# Mutating a minibinder against a HigA-family antidote protein

A binder for this site must cover hydrophobic side chains while accommodating the charged and polar groups beside them, spread over both helices and loops. The target was a HigA-family addiction module antidote protein from Pseudomonadota, and the binder a helical protein of 91 residues. All structures and binding effects were computed rather than measured, and may be mistaken.

Target sequence: MNKLSPVPPSEHLKEFLEEMGVTAYRLAKETGMPQTRIGDIINKGRSITADTAMRLGRFFGTTAQFWMNLQTSYDLKLASIKHGDDYAKITAIAA

Starting binder sequence: MVEELIDLLEKLFESLEERQRREDEVLIRFARRRMAEARRRFAEGSEEAEAEAVRILKRILQRLFIGLGLDSEDYDSDLIDEIERFLEENQ

Here is the predicted structure of the unmutated complex.
């Protein structure tokens, strides 16, 4: 699936909230997360941590791994776009 | 493009439903509702509406392939290969 554009997990989260009719306030209340954390994820690019992924998985009925997979894939794609030439200079250690 | 991608996704949904995994249920339900929206946008007929329908369908693929971690070694390899081939040919 390298053919798909990189999508930050916050866009997936916003779409889940819209589709279920859930406000950021209700998400915070139901998951026990501070409303500022949710706002930072949605609006400021804050990464989804394992704790956040666990809470989102419980609330939405997904796994926590679902959210971590989305975050990890995005992070790797973004790093490759920004610094790929630097990484390519690194020589693998001989076993 | 839209119609072929919808056909492939319907096959994928059916294959996932046969696995009967609880964690797949919410994702498939979401995906079917998003696909209905993509169908509505496609029916509008404009180039802008068609591009939005494609965007919606590709977002579904991201959730299933990346979020669920589907790959051809652990799952229906012929269908996954067909979807990947279709995406490559239509880039």

Each round mutated the working design, initially the starting binder, and was compared with it. Mutations were carried forward only where stated.

## Round 1

F30Y altered a helix 2 residue lying against target F16, E19 and M20, and L87Y a helix 4 residue touching target M1. Predicted binding was essentially unchanged. Y30 kept the hydrophobic contacts and hydrogen-bonded to the target F60 backbone, while Y87 also reached target L4, without net benefit.

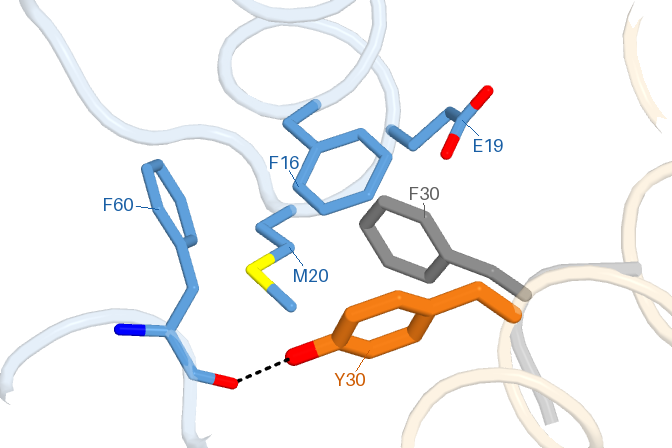
F30Y near target F16, E19, M20 and F60, with the old side chain gray, the new one orange and target residues blue. Throughout, dashed lines are the polar contacts of just the one model drawn; the discussion ignores those that don't recur across predictions.

## Round 2

F30N and L87I revisited the same positions, which faced the target's F16/M20 patch and M1, respectively. The pair was predicted to destabilize the complex. N30 touched only target E19, and I87 shifted to target L4. A small amide probably could not cover the patch as either aromatic ring had.

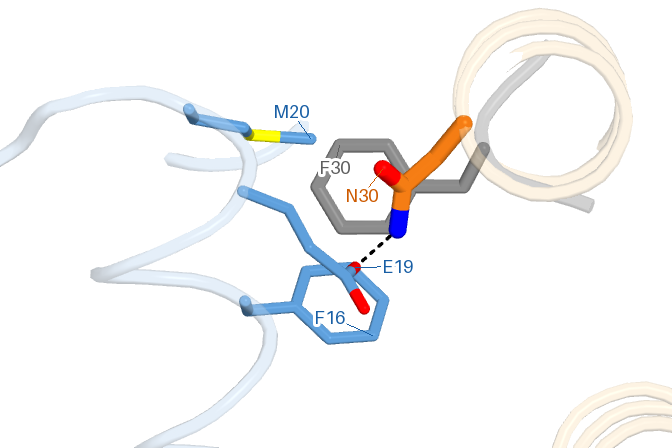
F30N with target F16, E19 and M20.

## Round 3

E23K, L27F and R34Q all lay in helix 2, where E23 met target T63, L27 met target F16, T62 and F66, and R34 grazed target E19. They were predicted to be tolerated. K23 still touched T63 despite its reversed charge. F27 lost steady contact, possibly offset by binder L68 reaching target F66.

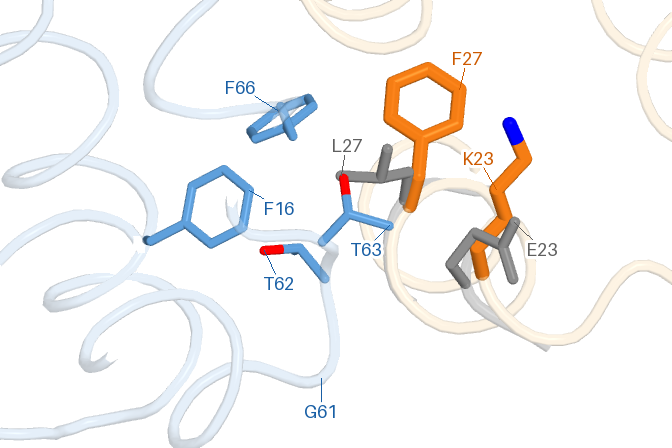
E23K and L27F with target F16, T62, T63 and F66.

## Round 4

L27Y replaced the leucine beside target F16, T62 and F66, while R59G removed a helix 3 arginine that touched target V7 and H12 and paired with E15. Predicted binding scarcely moved. Y27 hydrogen-bonded to the target T63 backbone, and binder R34 formed salt bridges with E15 and E19, perhaps compensating for R59.

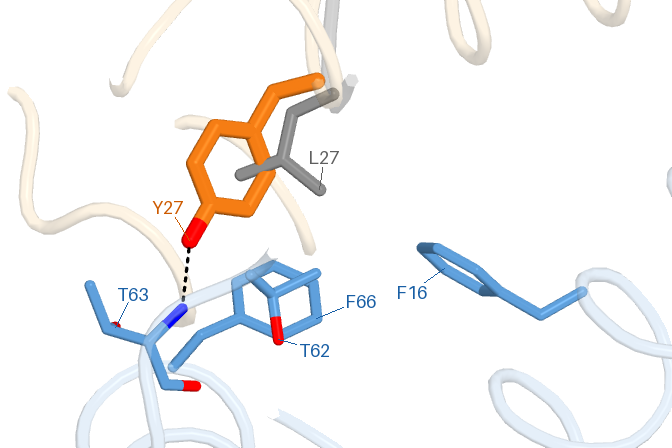
L27Y with target F16, T62, T63 and F66.

## Round 5

R63V, F65L and E88A came together. In helix 3, R63 had hydrogen-bonded to target H12, paired with E15 and touched F16 and F66; binder F65 and E88 had met target M1 and K3, respectively. The set was predicted to be tolerated. V63 nestled against target H12, F66 and L70, suggesting that hydrophobic contact could replace polar bonds here. L65 and A88 disengaged.

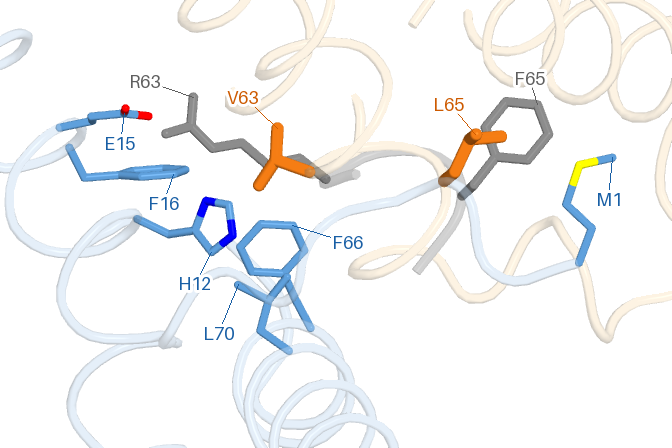
R63V and F65L with target M1, H12, E15, F66 and L70.

## Round 6

E23N, R34V and R59S replaced residues beside target T63, E19 and E15, respectively. Predicted binding was reduced. N23 hydrogen-bonded to the target G61 backbone, but S59 hardly reached E15, and binder E37 approached the like-charged E19. Unlike in round 4, no R34 remained to stand in for R59, which may explain the difference.

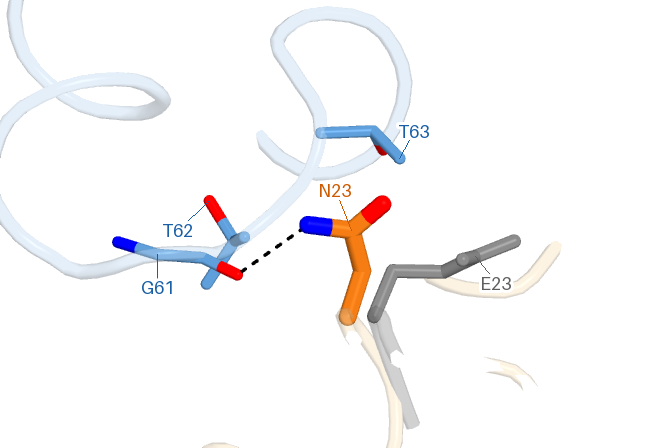
E23N with target G61, T62 and T63.

## Round 7

R33N, Q62F and G67V changed a salt-bridge partner of target E19, a glutamine touching target L4, V7 and the S5 backbone, and a glycine whose backbone hydrogen-bonded to target N69. They were predicted to be damaging. The binder shifted, with F62 against target H12 and L70, V67 against target F66, and N33 hydrogen-bonded to E19. Added bulk may have prevented helix 3 from seating as before.

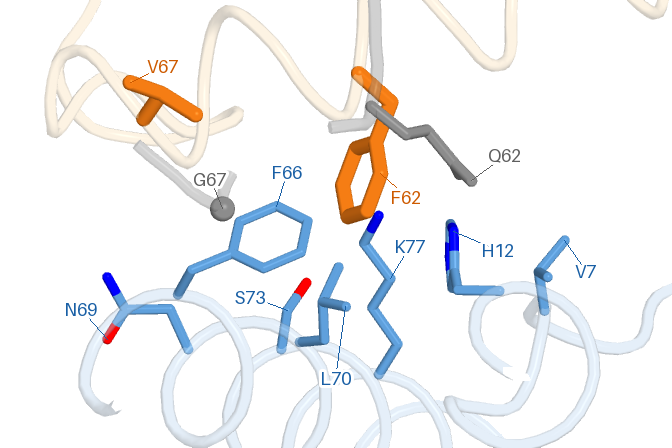
Q62F and G67V with target V7, H12, F66, N69 and L70.

## Round 8

L61V, R63Q and G67F altered helix 3 residues that had grazed target L4, engaged target H12 and E15, and bonded to target N69, respectively. The combination was predicted to destabilize the complex severely. Q63 hydrogen-bonded to H12 and E15, and F67 met target F66, but binder V26 and L27 lost contacts. The new ring plausibly propped the surfaces apart.

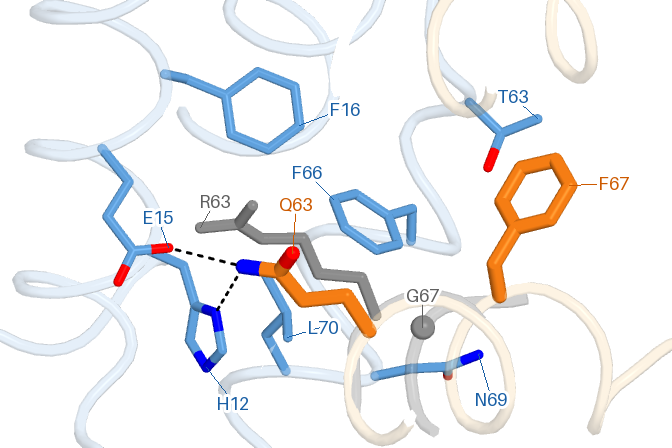
R63Q and G67F with target H12, E15, F66 and N69.

## Round 9

L27Y, at the contact with target F16, T62 and F66, accompanied G67V and G69L, which replaced glycines near target N69. Predicted binding was greatly reduced, and no reliable binding arrangement emerged. Since L27Y had been tolerated earlier, the glycine replacements were the likelier cause, through crowding or backbone strain.

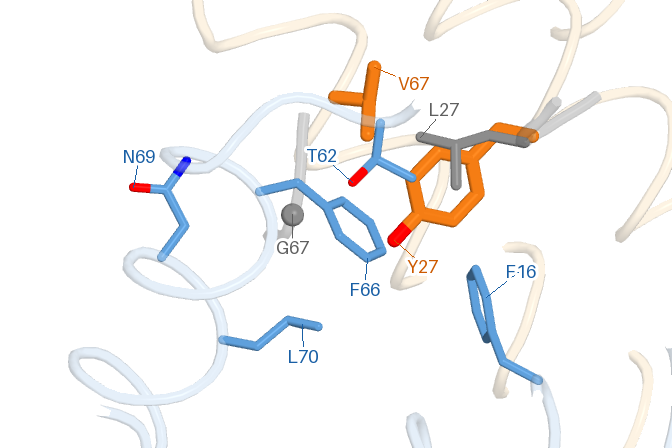
L27Y and G67V overlaid on the working design's pose, with target F16, T62, F66 and N69.

## Round 10

R63T shortened the arginine beside target H12, E15, F16 and F66, and I66V trimmed the binder's contact with target L70. Predicted binding stayed about level. T63 retained the H12 hydrogen bond and V66 still reached L70, so neither larger side chain appeared essential.

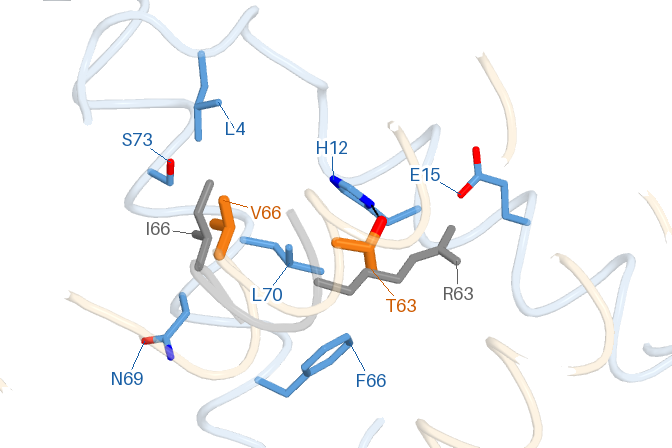
R63T and I66V with target H12, E15, F66 and L70.

## Round 11

L27F again replaced the leucine near target F16, T62 and F66, now alongside Q62S, at the contact with target L4, S5 and V7. Both together were predicted to be tolerated. F27 disengaged and S62 only brushed the target. New contacts, including a salt bridge from binder R34 to E19, may have balanced these losses.

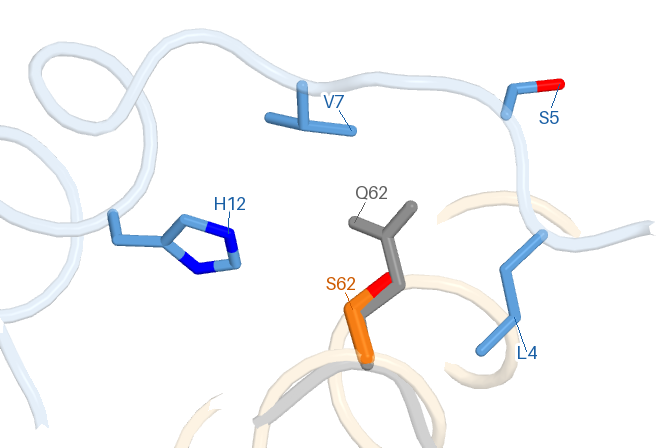
Q62S with target L4, S5, V7 and H12.

## Round 12

R63V removed the arginine spanning target H12, E15, F16 and F66, and L87I changed the leucine touching target M1. The pair was predicted to stabilize the complex, and entered the working design. V63 met target F66 and I87 kept M1, while binder Q62 hydrogen-bonded to H12 and R34 paired with E19. Valine may have suited the hydrophobic surface while neighbors took over polar bonding, though neither mutation was tested alone.

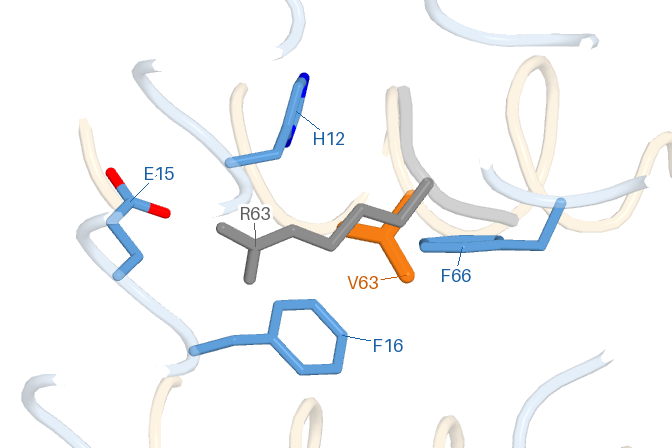
R63V with target H12, E15, F16 and F66.

## Round 13

R22Q changed a residue without steady target contact, and E23D shortened the acid beside target T63. Predicted binding was effectively unchanged. Q22 remained uninvolved and D23 still touched T63, consistent with an undemanding edge of the interface.

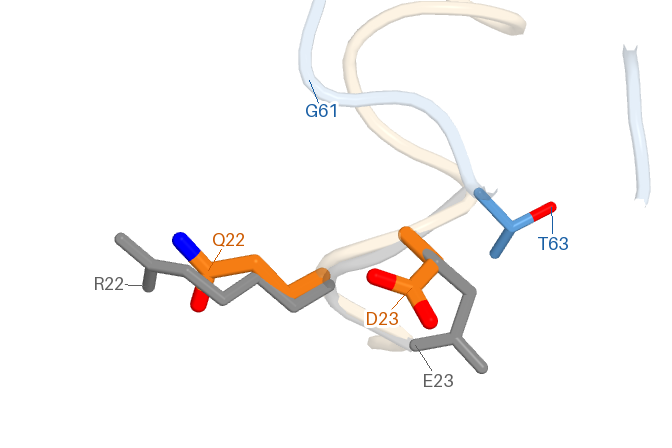
E23D and R22Q with target G61 and T63.

## Round 14

R55V and F65M replaced helix 3 residues that had paired with target E15 and touched target M1, respectively. They were predicted to be damaging. Neither replacement held a steady contact, and the bond from binder Q62 to H12 disappeared. Because F65L had been tolerated in round 5, the lost salt bridge may have mattered more.

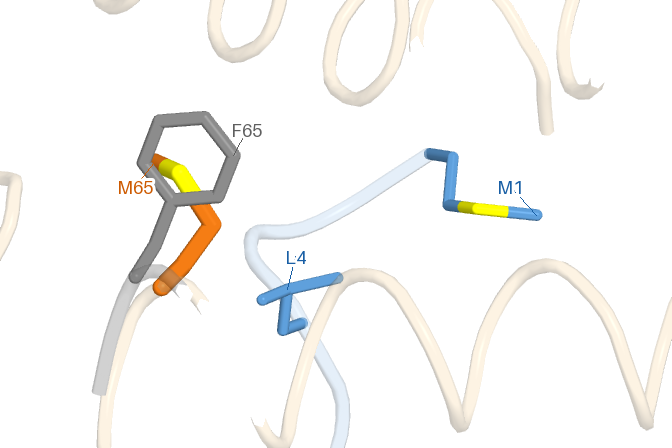
F65M with target M1 and L4.

## Round 15

K58Q changed a lysine lying against target L4, and R59Y the arginine touching target V7 and pairing with E15. Predicted binding was sharply reduced. Q58 disengaged, Y59 lay against V7 and E15, and binder R55 lost its E15 salt bridge, although R34 gained one. Unlike the earlier glycine, tyrosine may have obstructed this acidic site without balancing its charge.

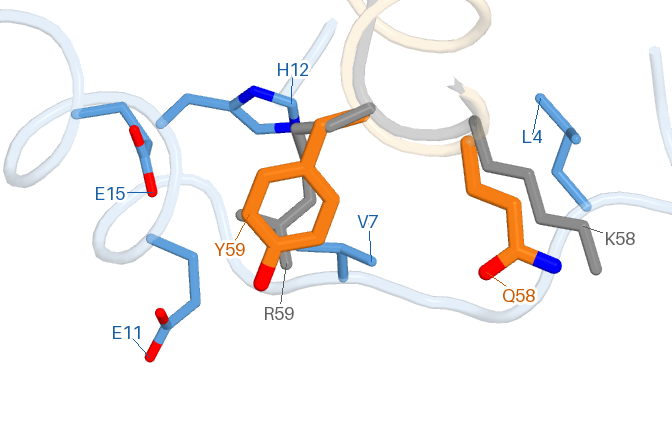
R59Y and K58Q with target L4, V7, E11, H12 and E15.

## Round 16

E23R, L68I and I87T altered residues that touched target T63, grazed target F66 and touched target M1, respectively. The trio was predicted to destabilize the complex. R23 kept its contact and I68 remained marginal, while the more polar T87 lost M1. That loss had been tolerated in round 5, so the contacts left the result unexplained.

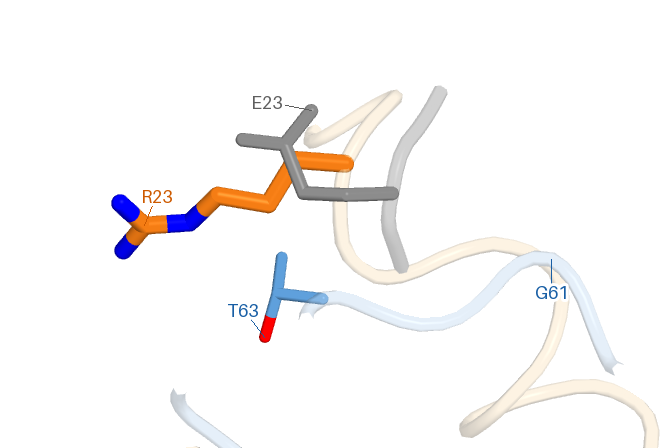
E23R with target G61 and T63.

## Round 17

E37K and Q91S changed residues without steady target contact, and I66D replaced the isoleucine against target L70. The set was predicted to be advantageous and was carried forward. D66 hydrogen-bonded to target N2 and S73 and paired with K77. K37 paired with target E18, binder R34 added salt bridges to E15 and E18, and S91 stayed uninvolved. Better charge matching in both regions probably outweighed lost contacts, including binder R55's to E15, though individual contributions were not separated.

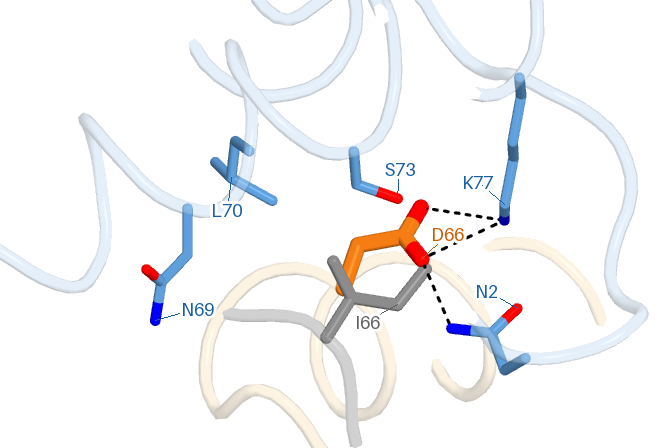
I66D with target N2, N69, L70, S73 and K77.

## Final design and target preferences

The best design carried E37K, R63V, I66D, L87I and Q91S. Its interface was modelled confidently, and predicted binding was greatly improved over the start.

Final binder sequence: MVEELIDLLEKLFESLEERQRREDEVLIRFARRRMAKARRRFAEGSEEAEAEAVRILKRILQVLFDGLGLDSEDYDSDLIDEIERFIEENS

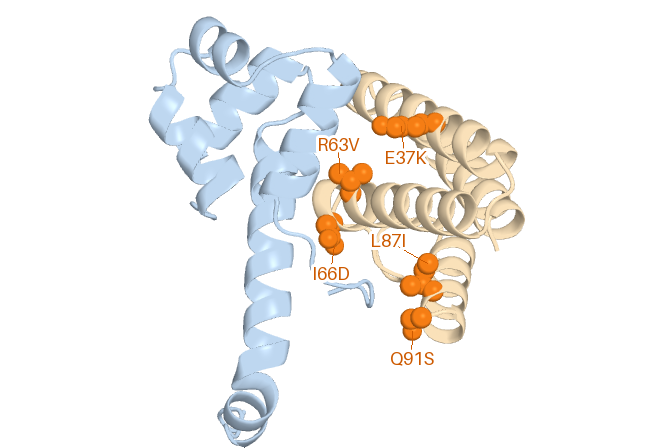
The final complex, with the target pale blue, the binder pale orange and side chains differing from the start as orange spheres.

The predictions favored a hydrophobic center flanked by complementary charges. An aromatic residue at binder position 30 and leucine at 27 covered target F16, while compact V63 met target H12, F66 and L70. Basic residues at binder positions 34, 37 and 59 matched the acidic stretch of target E11, E15, E18 and E19, and aspartate at 66 suited target N2, S73 and K77. Binder Q62, F65, E84 and E88 lined the target's N-terminal segment, though several accepted substitution.

The predictions also favored glycine at binder position 67, beside target N69, since every variant replacing it fared worse. Other changes to avoid, each inferred from combined mutations, were a small polar residue at 30, a bulky neutral one at 59, and removing R34 and R59 together.